# A Nanobody Against the Strand and Loop of an IS200-like Transposase Domain

The most distinctive feature of this site is a tryptophan near the end of the target chain. It sits in a strand, with a second tryptophan two residues further on and an arginine from a neighbouring helix close by. The target is the transposase IS200-like domain-containing protein from Planctomycetia, and the binder is a nanobody. No laboratory measurements inform this account: structures and binding effects alike are computational predictions.

Target sequence: MPCYLFTYHAYGSWLPDRRRGYVRRDRGIIPADTHVAKLYRRDMAESPVVLNGALQRAAIAALLDSQQPQRFNMHAMATDRTHVHALLSWRDSRDAVKMRALLKGSVTRALNAEFGRRNWLAEGGSRKQVRDRRHFDHLRTEYLPKHTGWKWLPERGYFL

Starting nanobody sequence: QVQLVESGGGLVQAGGSLRLSCAASGSSVSDYAIGWYRQAPGKQRELVAAIFMDGDINYADSVKGRFTLSRDNAKNTVYLQMNSLKPEDTAVYYCNVYGSGRYWGQGTQVTVSS

Predicted starting complex, target first:
């Protein structure tokens, strides 16, 4: 039974004009560079997304609503302003790459419907297989609940 | 854990009002996100409104402006005030911890006549 922690990133959440700056080899840590940030934004189709509370809850709801039609079980979720994390399992032979892409689509369609069409989530993210009970329990009871945004557990529902 | 019991349903004429109650016991209602749902004959159960621990409230588009969700912590109860009722609002109404896989209660029947 495949069990994975999927992570999705808000669109544009890594731009180099963040207050902290970015690193270049020849100059060490450089202050945020508006010229470099303008080049990245010129190449981006749309502005960066910040996942506010309403967006966080809508992403969680979209993933929960997809459980029956897509035949998987959600075990825990956590969000913040830049990430959505989902701990889930399924019993058929679909691979994790296809499953992650399918669920990204479910979130995108729900956010488009409620908040308007745009790029909500970045391309890529992560898929971490969960192979044993200790790792699963740690993610569900310690790692995910410590996040600062909206969280979800089957026995608790939504919580902060 | 928290137990939730629905009440306040009944028969009302179109344009009328009802207030449904979701009484909690075993825990404080303010510790949970609470949702009201409804299920009409032959239809799937649908969310009507949800109130979160921080006080934010979401309403289904079909009830916005007519229904008001509120929480009274002293009475450990969540209320759904339903105004300007339509025959389409006829359903069994349920409350539950929002987003949880908990079992559903019996619900409370609301019937809106012409």

The tryptophans are Trp150 and Trp152, and the helical arginine is Arg57. After them the target chain runs through Pro154, Glu155, Arg156, Gly157 and Tyr158 to Leu160. In the starting design, all three binding loops of the nanobody (CDR1, CDR2 and CDR3) reach this surface. Each mutant below is built on the best design so far and compared with it; a mutation is carried forward only if the prediction improves.

## The CDR3 tip beside Pro154

The first mutant carries S100T, in CDR3. Its predicted binding is weaker, and the starting design stands. Ser100 of the binder uses its side chain to hydrogen-bond to the backbone of the target's Pro154; with threonine, the model finds no reliable placement. Threonine keeps the hydroxyl group, so the added methyl group may be what fits poorly in this version of the loop.

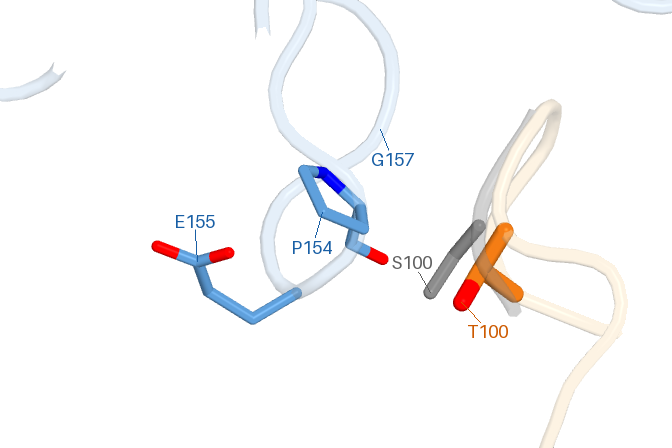
S100T in close-up, laid onto the earlier design's pose, with the old side chain in gray, the new one in orange and target residues Pro154, Glu155 and Gly157 in blue. In every panel, a dashed line is a polar contact in that particular model; the text counts only contacts that most of the models share.

## CDR1 and CDR2 around the arginines

D31S, in CDR1, is expected to hurt binding, so Asp31 stays. The backbone of Asp31 hydrogen-bonds to the target's Arg156, and the serine version has no dependable modelled contact. Serine has the same backbone but no negative charge, so the loss of a favourable charge near Arg156 is a possible reason.

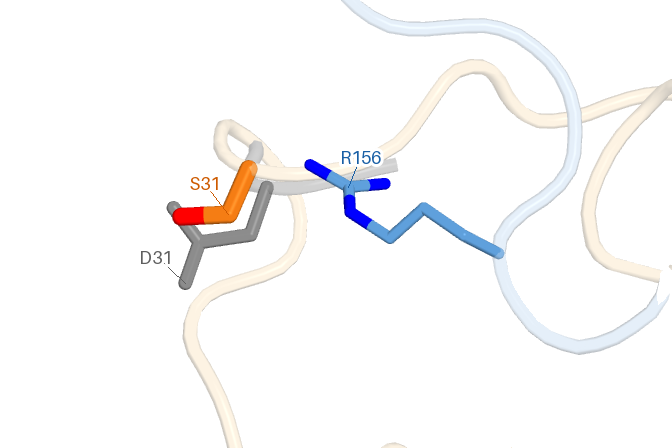
D31S in close-up, with target residue Arg156.

The next mutant carries D54S, in CDR2. By the model it is much less likely to bind, and it is set aside. Asp54 makes only slight contact with the target's Arg57 and Trp150, and the position of the serine is unresolved. Losing a negative charge near Arg57 may contribute, but such light contacts do not explain so large a drop.

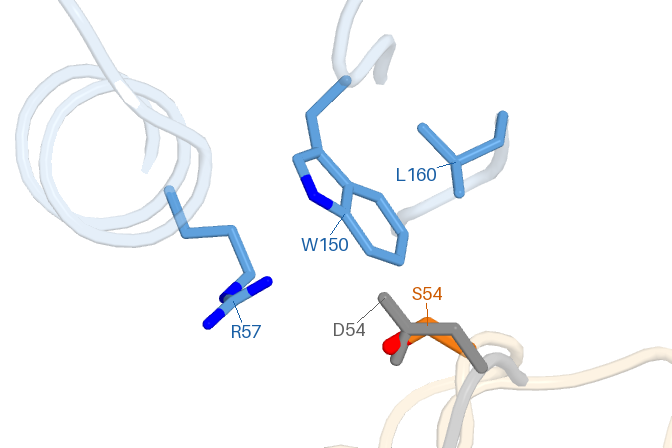
D54S in close-up, laid onto the earlier design's pose, with target residues Arg57, Trp150 and Leu160.

Two mutations come together in the following mutant: D56T in CDR2 and S100I in CDR3. Predicted binding is far weaker, and neither is kept. Asp56 lies against Arg57 and forms a salt bridge with it, while Ser100 holds the backbone of Pro154. Threonine cannot supply the charge and isoleucine cannot form the hydrogen bond, which probably matters, though the pair does not show how much each change costs.

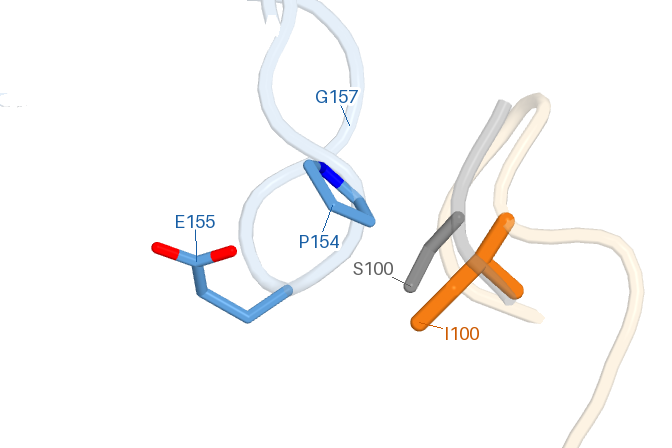
S100I in close-up, laid onto the earlier design's pose, with target residues Pro154, Glu155 and Gly157.

## Phe52 and the aromatic patch

F52E replaces a central CDR2 side chain. It is expected to hurt binding badly, and Phe52 remains. The phenylalanine rests against three target residues: Arg57, Trp150 and Tyr158. Glutamate could in principle attract Arg57, but it gives up the aromatic, nonpolar surface facing Trp150 and Tyr158, a likely reason that no trustworthy pose emerges.

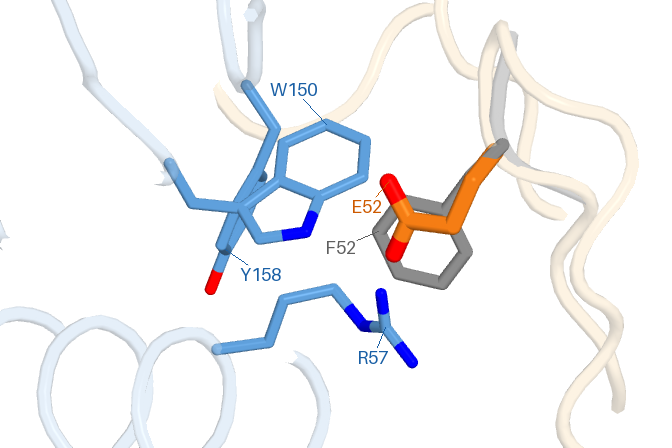
F52E in close-up, laid onto the earlier design's pose, with target residues Arg57, Trp150 and Tyr158.

At the same position, F52M gives a mutant that is also far less likely to bind, by the model. The starting design therefore continues. Methionine is nonpolar, yet its contacts with Arg57, Trp150 and Tyr158 cannot be placed with confidence. It lacks the aromatic ring, which may be part of what this patch favors.

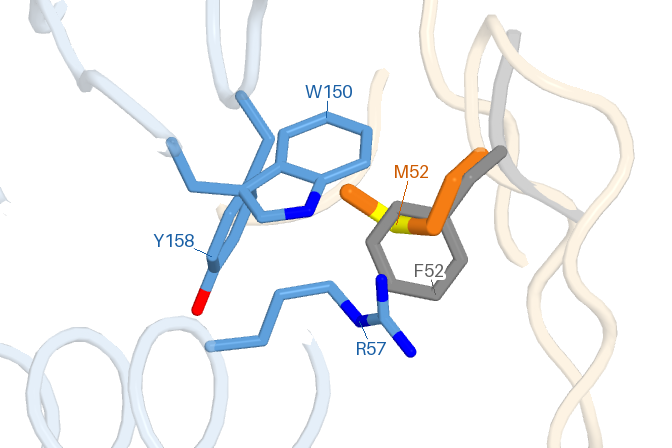
F52M in close-up, laid onto the earlier design's pose, with target residues Arg57, Trp150 and Tyr158.

## Position 32 and Arg156

In CDR1, Y32K changes the residue that lies against the target's Arg156. Predicted binding falls sharply, and the tyrosine is retained. The lysine has no settled position in the model. Its positive charge would face another positive charge on Arg156, so repulsion is a plausible cause.

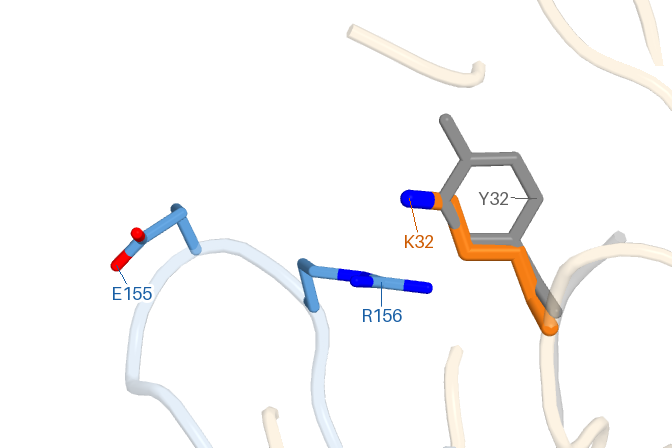
Y32K in close-up, with target residues Glu155 and Arg156.

Another mutant combines Y32F in CDR1 with D56S in CDR2. It, too, is expected to bind far less well, and both original residues stay. Tyr32 covers Arg156 and Asp56 pairs with Arg57; neither replacement has a reliable modelled contact. Phenylalanine keeps an aromatic ring, whereas serine gives up the charge of Asp56, but the combined result cannot be assigned to either mutation.

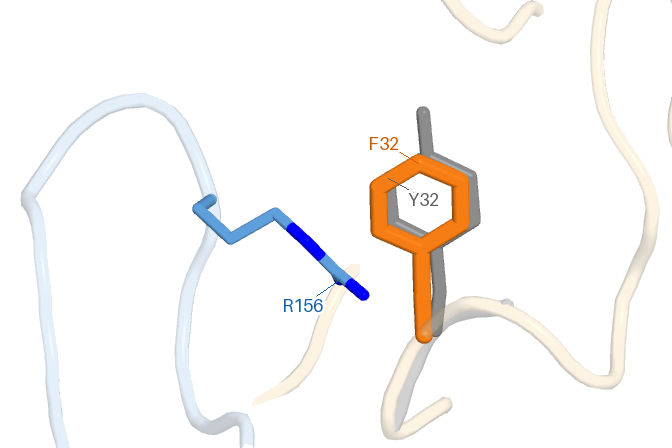
Y32F in close-up, laid onto the earlier design's pose, with target residue Arg156.

Y32W puts a larger aromatic side chain at this position. Predicted binding is stronger, and this mutant becomes the best design so far. Trp32 lies against Arg156 just as Tyr32 does, so the kind of contact is unchanged. A broader aromatic face over the arginine is a reasonable explanation.

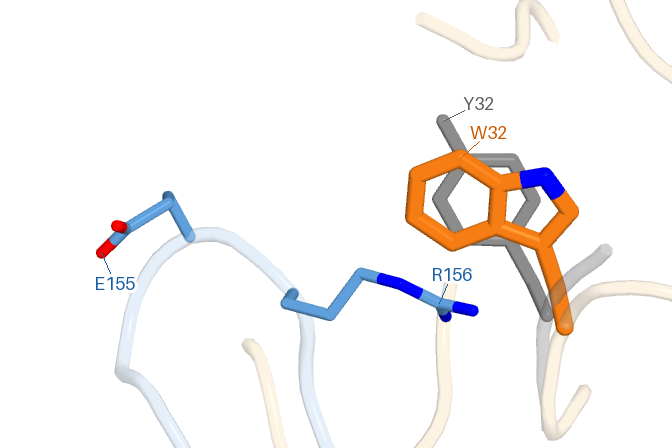
Y32W in close-up, with target residues Glu155 and Arg156.

## Position 100 with Trp32 in place

S100T is now tested again, this time alongside Trp32. Binding is again predicted to be weaker, and Ser100 is kept. Here the threonine can be placed, but it only grazes Pro154 and Gly157, and the serine's hydrogen bond to the backbone of Pro154 is absent. The loss of that polar contact probably accounts for at least part of the decline.

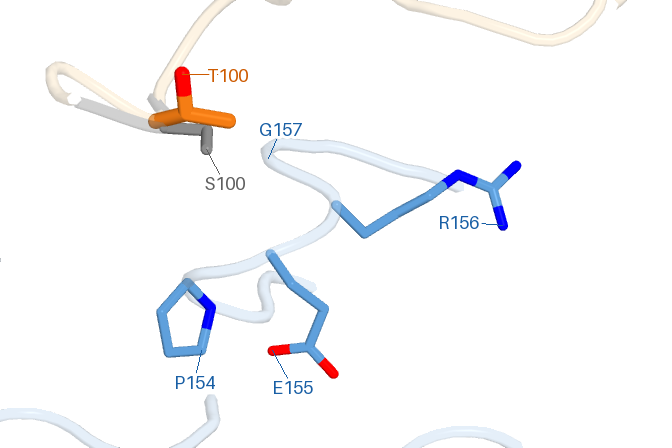
S100T in close-up, in the design with Trp32, with target residues Pro154, Glu155, Arg156 and Gly157.

## Position 53 beside Trp150

M53P alters CDR2 next to Phe52. The mutation is expected to help, and it joins Y32W in the best design so far. Met53 touches the target's Trp150 and Phe159; Pro53 keeps the first contact and loses the second. The contacts alone therefore do not explain the gain, although proline's rigidity may help to hold the loop in a suitable shape.

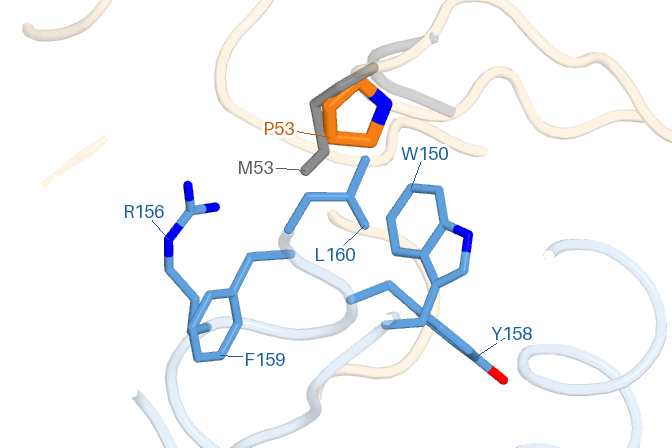
M53P in close-up, with target residues Trp150, Arg156, Tyr158, Phe159 and Leu160.

## Tyr98 against Tyr158

Y98Q swaps an aromatic CDR3 residue for a polar one. By the model, the mutant is much less likely to bind, so Tyr98 stays. The tyrosine packs against the target's Tyr158, while the glutamine shows no dependable contact. Loss of the aromatic ring is a likely contributor.

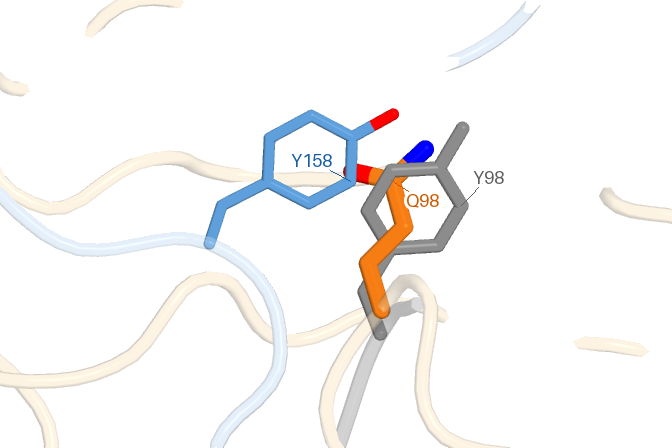
Y98Q in close-up, with target residue Tyr158.

With Y98V, the replacement is nonpolar but small. Predicted binding is again far weaker, and the best design so far does not change. Valine's position against Tyr158 is uncertain. It is both smaller than tyrosine and not aromatic, so it probably covers less of the target's ring.

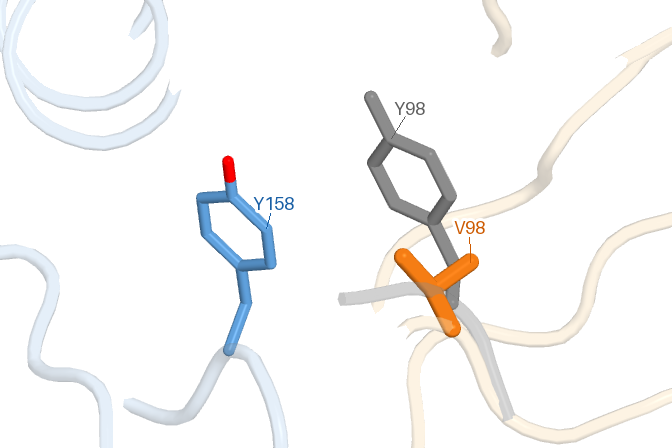
Y98V in close-up, laid onto the earlier design's pose, with target residue Tyr158.

## Phe52 beside Pro53

F52M is tried once more, now with Trp32 and Pro53 present. It is expected to hurt binding, and Phe52 is retained. This time Met52 does reach Arg57, Trp150 and Tyr158, the same three residues as phenylalanine, but nearby Asp56 no longer packs against Arg57. That lost contact, together with the missing aromatic ring, may explain the weaker prediction.

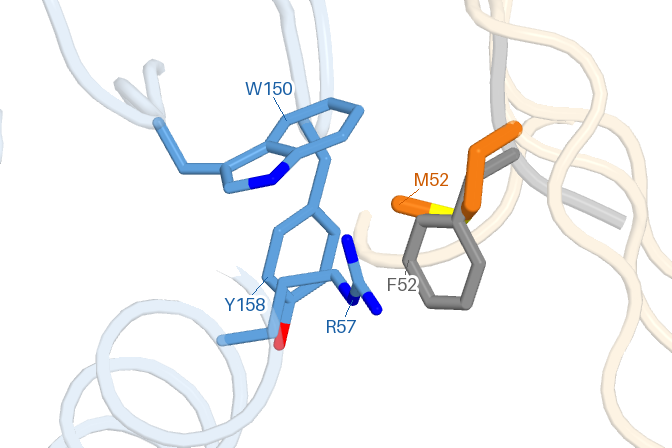
F52M in close-up, in the design with Trp32 and Pro53, with target residues Arg57, Trp150 and Tyr158.

## Position 102 near Glu155

R102K exchanges one positively charged CDR3 residue for another. The model favors the mutant, which becomes the best design so far. Arg102 makes only marginal contact with the target's Glu155, and Lys102 has no steady contact at all. Elsewhere, the binder's Asp54 now packs against Leu160, but whether this causes the improvement is unclear.

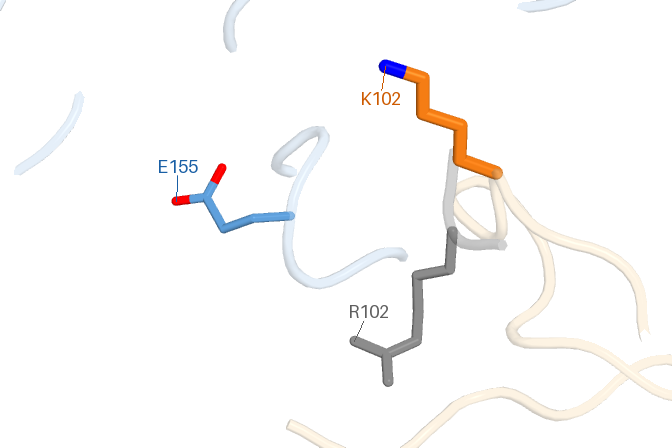
R102K in close-up, with target residue Glu155.

## Positions 56 and 100 together

One mutant carries both D56S in CDR2 and S100T in CDR3. Predicted binding is stronger, and both mutations are carried forward. Ser56 replaces the salt bridge to Arg57 with a hydrogen bond to the same residue. In the preceding design, Ser100 bonds to the backbone of Gly157; Thr100 instead bonds to the backbone of Pro154 and packs against Gly157. The threonine's extra methyl group may aid that packing, but the gain belongs to the pair.

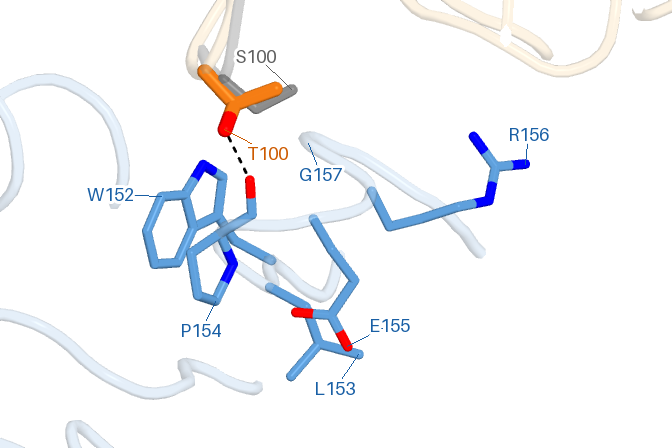
S100T in close-up, from the mutant that also carries D56S, with target residues Trp152, Leu153, Pro154, Glu155, Arg156 and Gly157.

The next mutant joins Y98G to T100S, both in CDR3. It is predicted to bind far less well, and Tyr98 and Thr100 remain. Neither new residue has a reliable pose. Glycine has no side chain with which to cover Tyr158, a probable source of loss, but the effect of returning to serine cannot be separated from it.

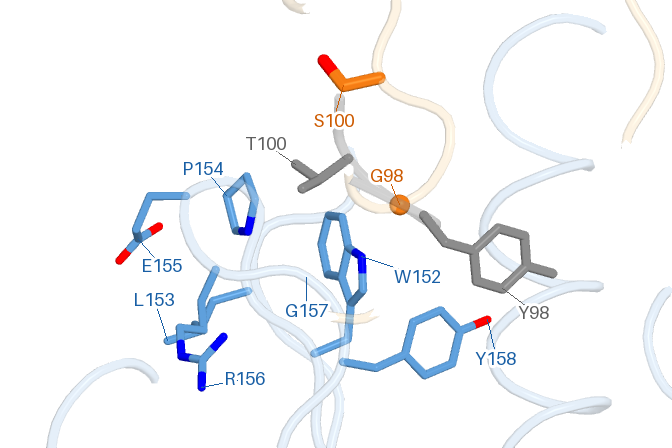
T100S and Y98G in close-up, laid onto the earlier design's pose, with target residues Trp152, Leu153, Pro154, Glu155, Arg156, Gly157 and Tyr158.

T100I is tested alone. Binding is expected to suffer greatly, and the threonine is kept. Thr100 combines a hydrogen bond to the backbone of Pro154 with packing against Gly157; isoleucine has no settled contact with either. It offers nonpolar bulk but no hydroxyl group, so the missing hydrogen bond is a likely reason.

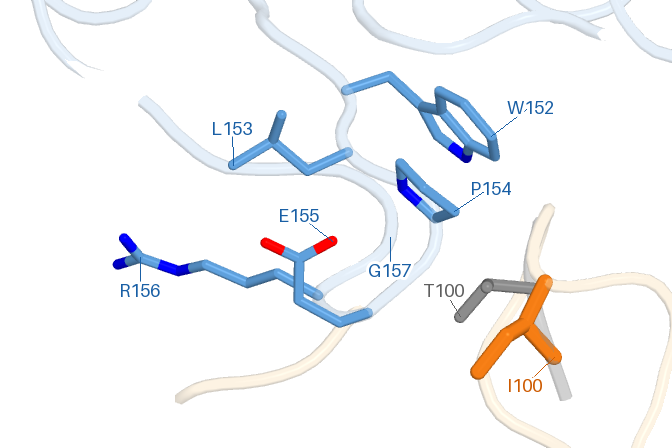
T100I in close-up, with target residues Trp152, Leu153, Pro154, Glu155, Arg156 and Gly157.

## The final complex

The overall best design carries Y32W, M53P, R102K, D56S and S100T. Its predicted binding is far stronger than that of the starting nanobody, and its interface is modelled with confidence.

Final nanobody sequence: QVQLVESGGGLVQAGGSLRLSCAASGSSVSDWAIGWYRQAPGKQRELVAAIFPDGSINYADSVKGRFTLSRDNAKNTVYLQMNSLKPEDTAVYYCNVYGTGKYWGQGTQVTVSS

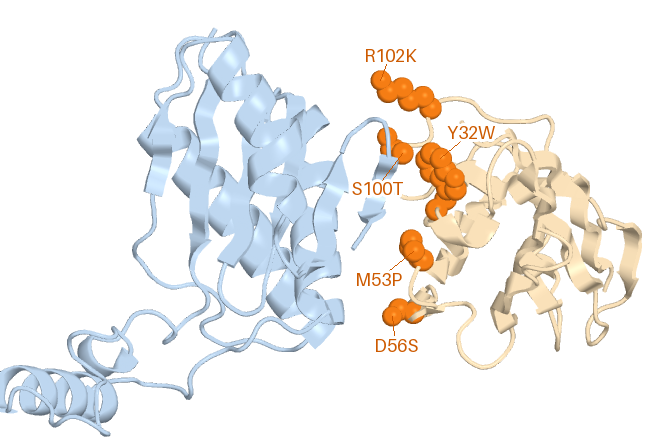
The whole final complex, with the target in pale blue, the binder in pale orange and the side chains that differ from the start shown as orange spheres.

## What this target wants from a binder

The predictions favor an aromatic centre. Phe52 spans Arg57, Trp150 and Tyr158, and neither glutamate nor methionine replaces it successfully. Tyr98 serves Tyr158; glutamine and valine each fail to substitute for it, and glycine does no better in a paired mutant. At position 32, a broad, uncharged aromatic suits Arg156, with tryptophan preferred to tyrosine and lysine best avoided.

Position 100 favors a small side chain with a hydroxyl group that can reach the target backbone near Pro154 and Gly157. Serine or threonine can do this, but the choice depends on the rest of the design: threonine alone is unfavorable twice, then appears in an improved pair. Isoleucine is a poor choice on its own and in combination.

Arg57 accepts either a salt bridge from Asp56 or a hydrogen bond from Ser56, although position 56 is never tested alone. Asp31 and Asp54 are best kept, since serine weakens the prediction at each. Proline at 53 and lysine at 102 are favored, but their contacts do not show clearly why. Finally, Gly99 of the binder, never varied here, hydrogen-bonds through its backbone to Trp152, so a loop shape that preserves this link is a sensible feature to retain.